# Nanobody edits against an IclR family transcriptional regulator

Target, an IclR family regulator from Hyphomicrobiales: MSSIKRAIQVLDLLARKGGLGVRAVAQQLALPVGSVHRLLIDLADEGVVERNAEGGWQLSYRLLAITDLQLDGVAFPRLARPFCESIAEKTRETVNVNVLSGEGCVCIDKVRGNEGMQLDWRIGSRGPLYCGGSAKAILAFLGEADQQRVLEQPMTTFTRYTITDPTELRAELARIRKRGYSIDNQEVVVGVFCVGVPIVDRLGRPVGAMSISGPAPKAPGAAIQPQVDLLNEAASTVSKRLGYGGQWPPQQAGERALATSTT

Starting nanobody (VHH): QVQLVESGGGVVQPGRSLRLSCAASGFTVSSAYMGWYRQAPGKQRELVASINSDSSYTYYADSVKGRFTISRDNSKNTMYLQMNSLKPEDTAVYYCAKVSFSTTKYFTLVWGQGTQVTVSS

The site includes the target's G124–G127 strand with nearby E103, G104, P128 and C131, its M117–W121 and T156–R160 loops, and the valine-rich V188–V192 stretch. Numbering is sequential along each chain, not an antibody scheme, and residues belong to the nanobody unless marked as the target's. All structures and binding changes here are computed, not measured in the lab. Each mutant is built on and compared with the parent, the best design so far.

1. F101->L changes a CDR3 ring that rests against target D120, W121, V188 and V189. Placed in the parent, it shifts predicted binding unfavorably. No reliable pose emerges, but leucine may be too small to replace the broad aromatic face.

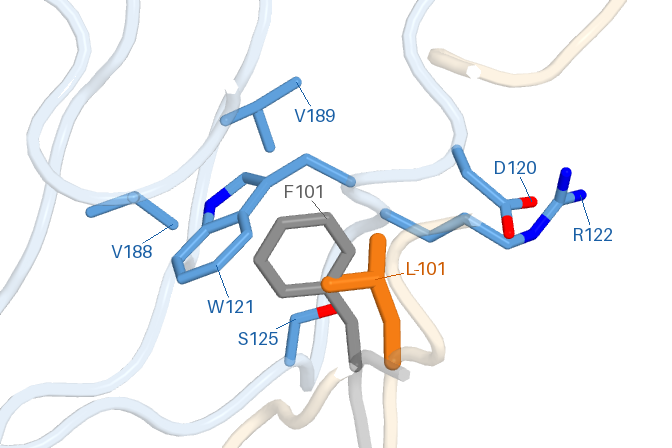
F101->L near target D120, W121, V188 and V189, with the old side chain gray, the new one orange and target residues blue. In every panel, a dashed line is a polar contact in that particular model; the text counts only contacts that most of the models share.

2. Y57->P and F101->M are assessed together. Y57 in CDR2 lies against target G191 and P215, and F101 sits as above. Predicted verdict: loss. The pose is uncertain. Methionine also lacks a ring, and proline may distort CDR2, so either could be responsible.

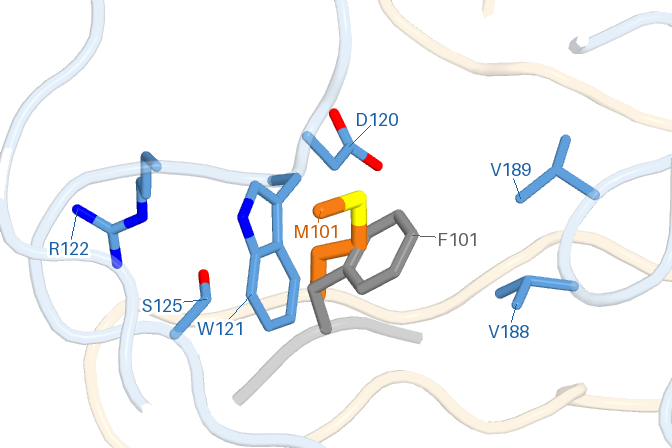
F101->M, overlaid on the parent's pose, near target D120, W121, V188 and V189.

3. S31->G removes a CDR1 side chain that grazes target Q118 and D120. Y106->K replaces a CDR3 tyrosine that covers target G104 and R126–P128 and hydrogen-bonds to that glycine's backbone. Predicted affinity after both: reduced. The mutant cannot be placed reliably; lysine plausibly suffers beside the positive target R126, though its effect is not isolated.

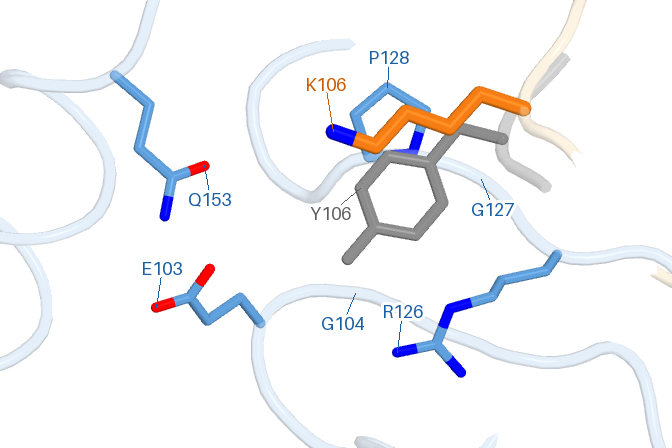
Y106->K beside target G104, R126, G127 and P128.

4. The mutant assessed here carries D54->Y and V99->L. D54 in CDR2 has no stable contact, while V99 in CDR3 meets target V188 and V189. Its predicted binding is far stronger than the parent's, and it becomes the parent. Y54 reaches target Q118, and L99 lies against target F158 and V188. Elsewhere, L47 gains target T159 and Y59 gains target V190, while Y33 loses target V192 and F101 loses target V188. The larger side chains probably fill spare room, but their contributions cannot be separated.

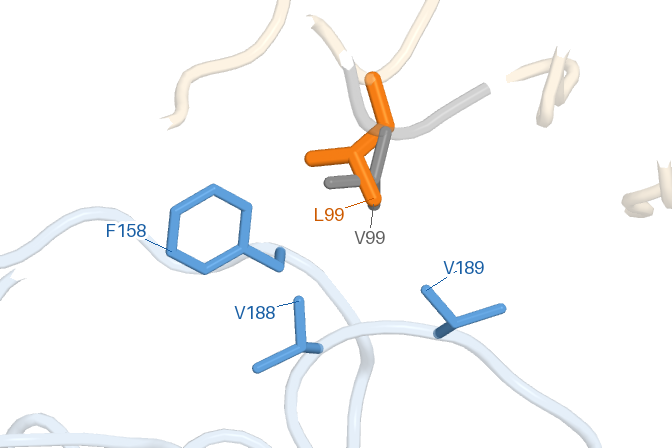
V99->L beside target F158, V188 and V189.

5. Y54->G removes the ring on target Q118, and T104->G trims a CDR3 residue that brushes target R126. In the parent, they shift predicted binding unfavorably. Position 54 loses its contact and S102 loses its backbone hydrogen bond with target R126, although N52 gains a bond to the target V190 backbone. Lost packing and a looser CDR3 may both contribute.

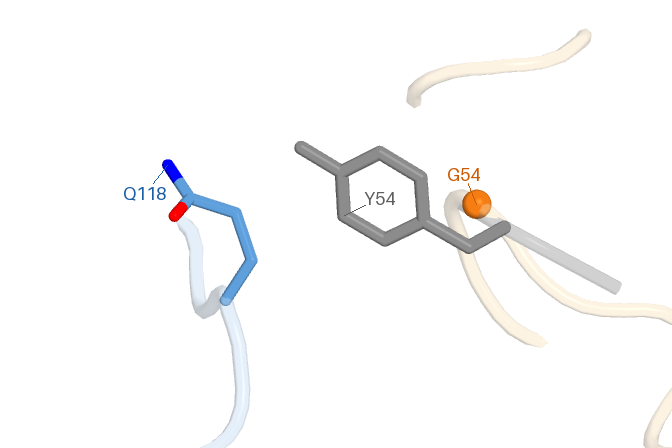
Y54->G beside target Q118.

6. T103->M and F107->Y both alter CDR3. T103 rests on target G124; F107 nestles among target W121, G127, P128, C131, F158 and V188, its backbone paired with target R126. Predicted verdict: loss. M103 keeps its neighbor, Y107 trades packing on target C131 for a hydrogen bond to its backbone, and Y59 reaches target R160. The contacts do not explain the loss, though burying a hydroxyl may be costly.

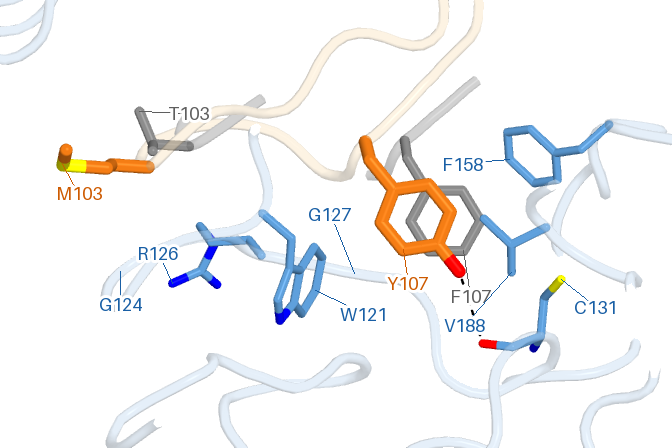
F107->Y and T103->M with target W121, G124, C131, F158 and V188.

7. T103->I and T104->G replace the threonines that rest on target G124 and brush target R126, respectively. Predicted affinity afterward: greatly reduced. I103 only skims target D12 and G124. The new glycine pairs its backbone with target G124, while the bond from S102 to target R126 disappears. Both mutants containing T104->G lose that bond, suggesting that glycine changes how CDR3 aligns with the strand.

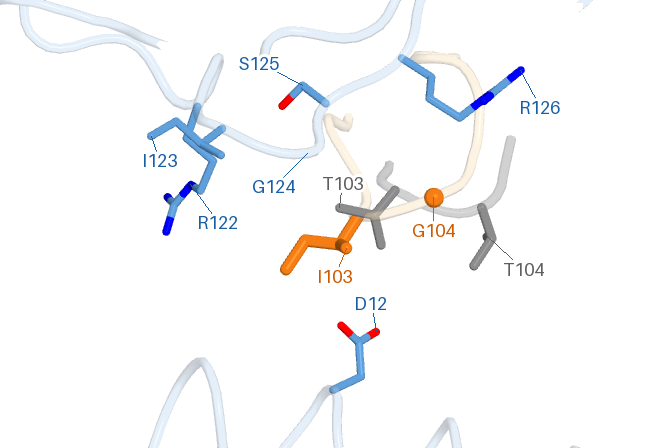
T103->I and T104->G near target D12, G124 and R126.

8. The Y106->F mutant removes the hydroxyl from the tyrosine that bonds to the target G104 backbone. Its predicted binding is on par with that of the parent, which is retained. The bond goes, but the ring still covers target G104 and R126–P128. Packing therefore seems to matter more here than the hydrogen bond.

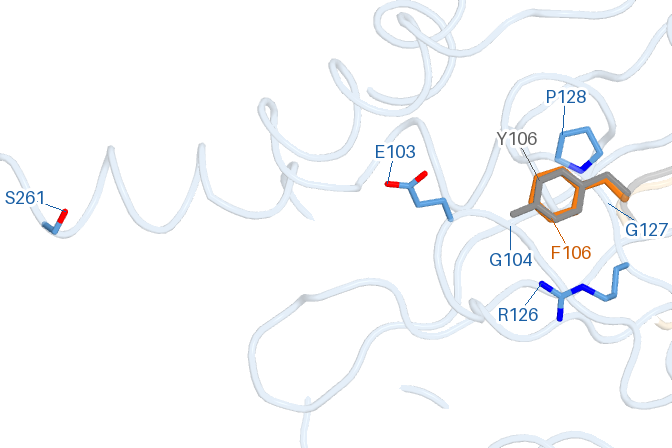
Y106->F beside target G104, R126, G127 and P128.

9. N52->L changes a CDR2 residue with no lasting target contact. Placed in the parent, it shifts predicted binding favorably and is carried forward. L52 lightly touches target M117, V189, V190 and V192. Although these contacts are faint, a hydrocarbon side chain probably suits this nonpolar patch better than an amide that needs hydrogen-bond partners.

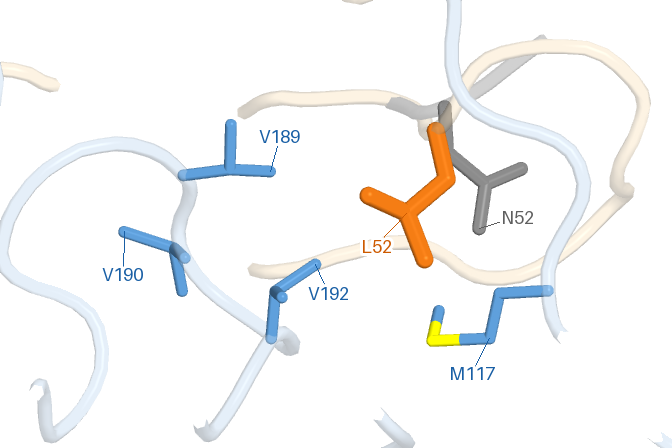
N52->L among target M117, V189, V190 and V192.

10. S31->H and K105->W alter peripheral residues: S31 grazes target D120, and K105 in CDR3 grazes target R126. Predicted verdict: large loss. H31 stays peripheral, W105 settles against target R126, F101 gains target S125, and Y106 loses its bond to target G104. That bond appears dispensable in mutant 8, so the contacts leave this result unexplained.

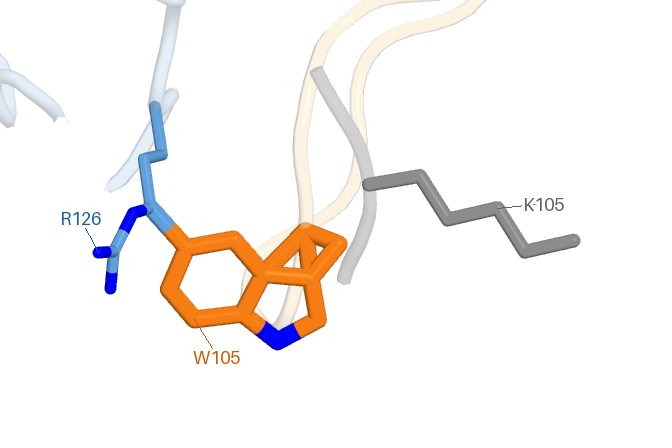
K105->W beside target R126.

11. Y54->D restores aspartate in place of the ring on target Q118, and Y106->P replaces the ring over target G104 and R126–P128. Predicted affinity after the pair: reduced. D54 makes no stable contact and P106 reaches only target G127 and P128, though L52 sits more firmly on target V189. Losing either aromatic surface could account for the decline.

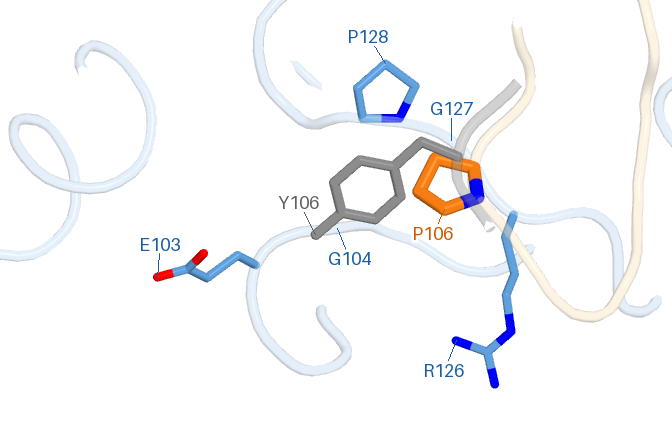
Y106->P beside target G104, R126, G127 and P128.

12. This mutant combines Y33->R and T103->S. Y33 in CDR1 lies on target V189 and bonds to the target V190 backbone, while T103 meets target G124. Its predicted binding is far weaker than the parent's. Both new residues keep the packing partners and Y59 gains a hydrogen bond to target R160, but R33 lacks the backbone bond. A charge beside the valines is a plausible cause, although T103->S may contribute.

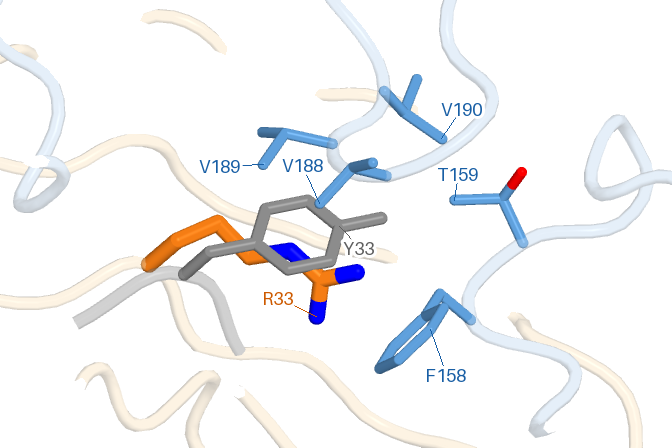
Y33->R near target F158, V188, V189 and V190.

13. Y57->N replaces a ring resting on target G191, and Y106->F removes the hydroxyl beside target G104. Together they shift predicted binding favorably, and both join the parent. N57 has no stable contact, F106 keeps the ring's packing without the hydrogen bond, and Y59 bonds to target R160. Since Y106->F alone is neutral in an earlier parent, Y57->N probably drives the gain, perhaps by letting CDR2 settle differently.

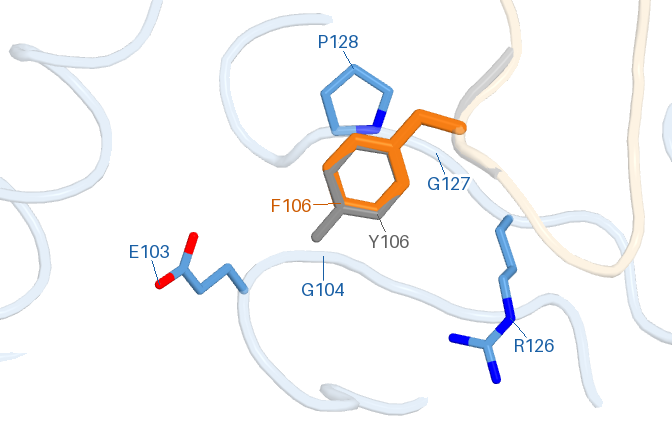
Y106->F with target E103, G104 and R126–P128.

14. S102->D and K105->W alter CDR3 near target R126, which S102 pairs with through the backbone and K105 only brushes. Predicted verdict: large loss. There is no dependable pose to interpret. Both mutants containing K105->W fare badly, which casts suspicion on the bulky tryptophan without isolating it.

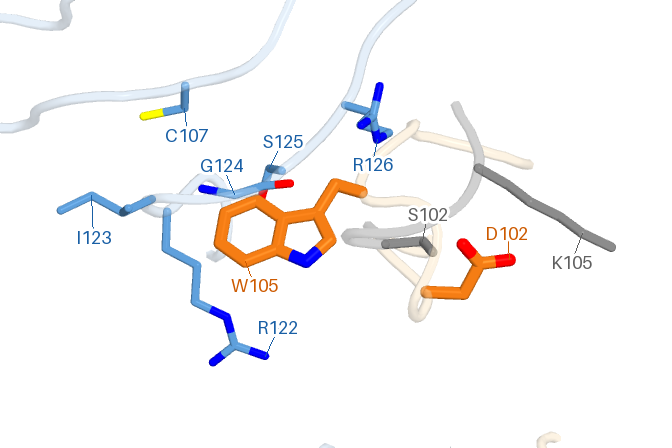
S102->D and K105->W, overlaid on the parent's pose, along target R122–R126.

15. Y54->D removes the ring on target Q118, and F107->P replaces the phenylalanine in the pocket lined by target W121, P128, C131 and F158. Predicted affinity after both: greatly reduced. The nanobody adopts a different pose, with D54 out of steady contact and P107 meeting only target W121. Proline lacks both the aromatic ring and a backbone NH to offer target R126, which likely costs CDR3 its anchor; Y54->D may add to the loss.

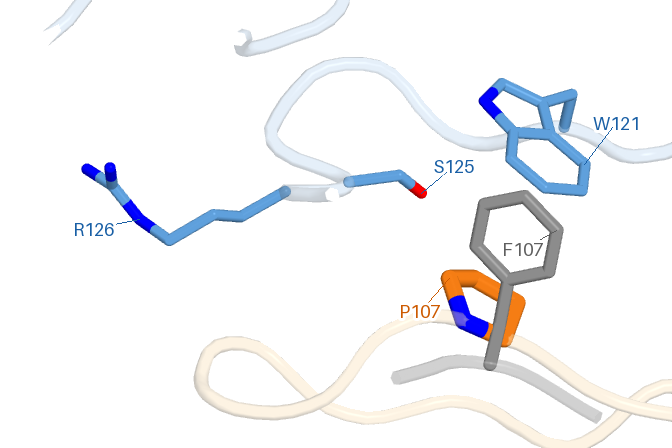
F107->P near target W121, S125 and R126, with the parent overlaid on the mutant's pose.

16. Here the mutant carries S50->Y and Y59->F in CDR2. S50 skims target V190, while Y59 leans on that valine and bonds to target R160. Its predicted binding is far weaker than the parent's. Y50 presses on target V189 and V190, L47 also meets target V190, and F59 moves to target G191. The hydrogen bonds from positions 59 and 33 both vanish, suggesting that the added bulk and missing hydroxyl disrupt a better arrangement.

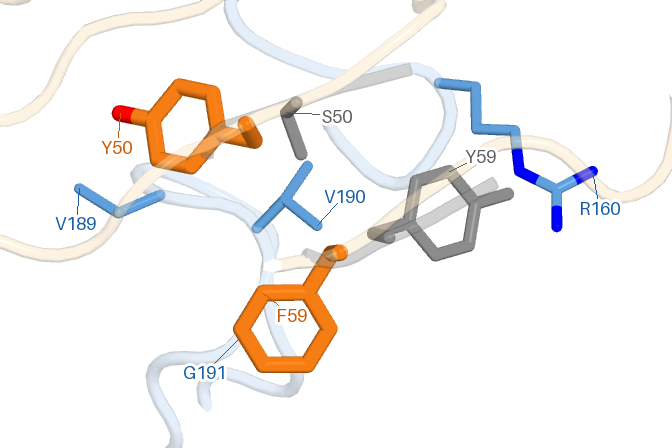
S50->Y and Y59->F near target R160 and V189–G191.

17. F107->R replaces the pocket phenylalanine, and T108->P changes its neighbor, which lightly touches target T156 and F158. Placed in the parent, they shift predicted binding very unfavorably. The pose is unresolved. A charge in a largely nonpolar pocket is a likely problem, and proline may also constrain the loop.

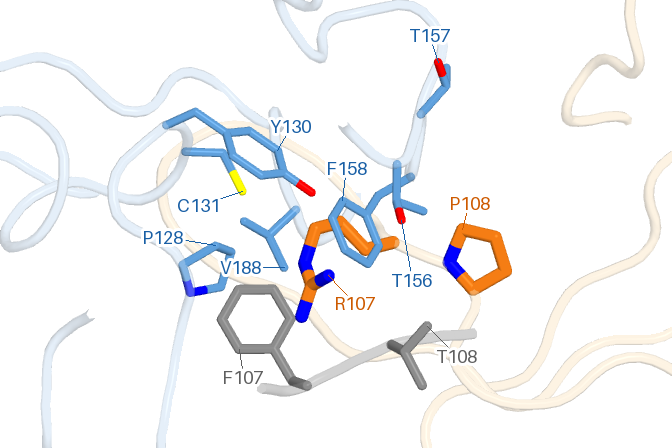
F107->R and T108->P, overlaid on the parent's pose, near target P128, C131, T156 and F158.

The best design is mutant 13, which carries N52->L, D54->Y, Y57->N, V99->L and Y106->F. It is predicted to bind far better than the start, with a confidently modelled interface.

Final sequence: QVQLVESGGGVVQPGRSLRLSCAASGFTVSSAYMGWYRQAPGKQRELVASILSYSSNTYYADSVKGRFTISRDNSKNTMYLQMNSLKPEDTAVYYCAKLSFSTTKFFTLVWGQGTQVTVSS

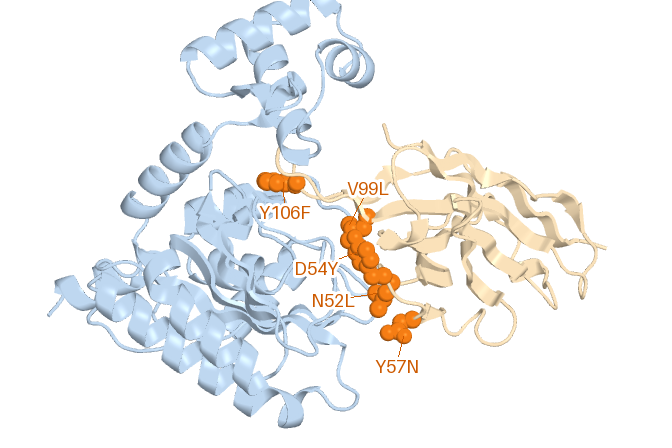
The final complex, with the target pale blue, the nanobody pale orange and side chains that differ from the start as orange spheres.

Against this target, the predictions favor an aromatic CDR3 laid along the strand. F107 fills the pocket between target W121, P128 and F158, F101 covers target D120 and W121, and either phenylalanine or tyrosine serves at 106. The backbones of S102 and F107 pair with target R126, while L99 and L109 rest on target F158, whose backbone bonds to framework Y37.

Around that core, they favor leucine at 52 by the target's valines, tyrosine at 54 over target Q118, and probably a smaller residue such as asparagine at 57. Tyrosines at 33 and 59 supply both packing and hydrogen bonds.

They disfavor losing the ring at 101. On the less certain evidence of paired edits, they also disfavor charge at 33, 106 or 107, proline at 106–108, glycine at 104, a hydroxyl on the ring at 107, replacing T103, and large rings at 50 or 105.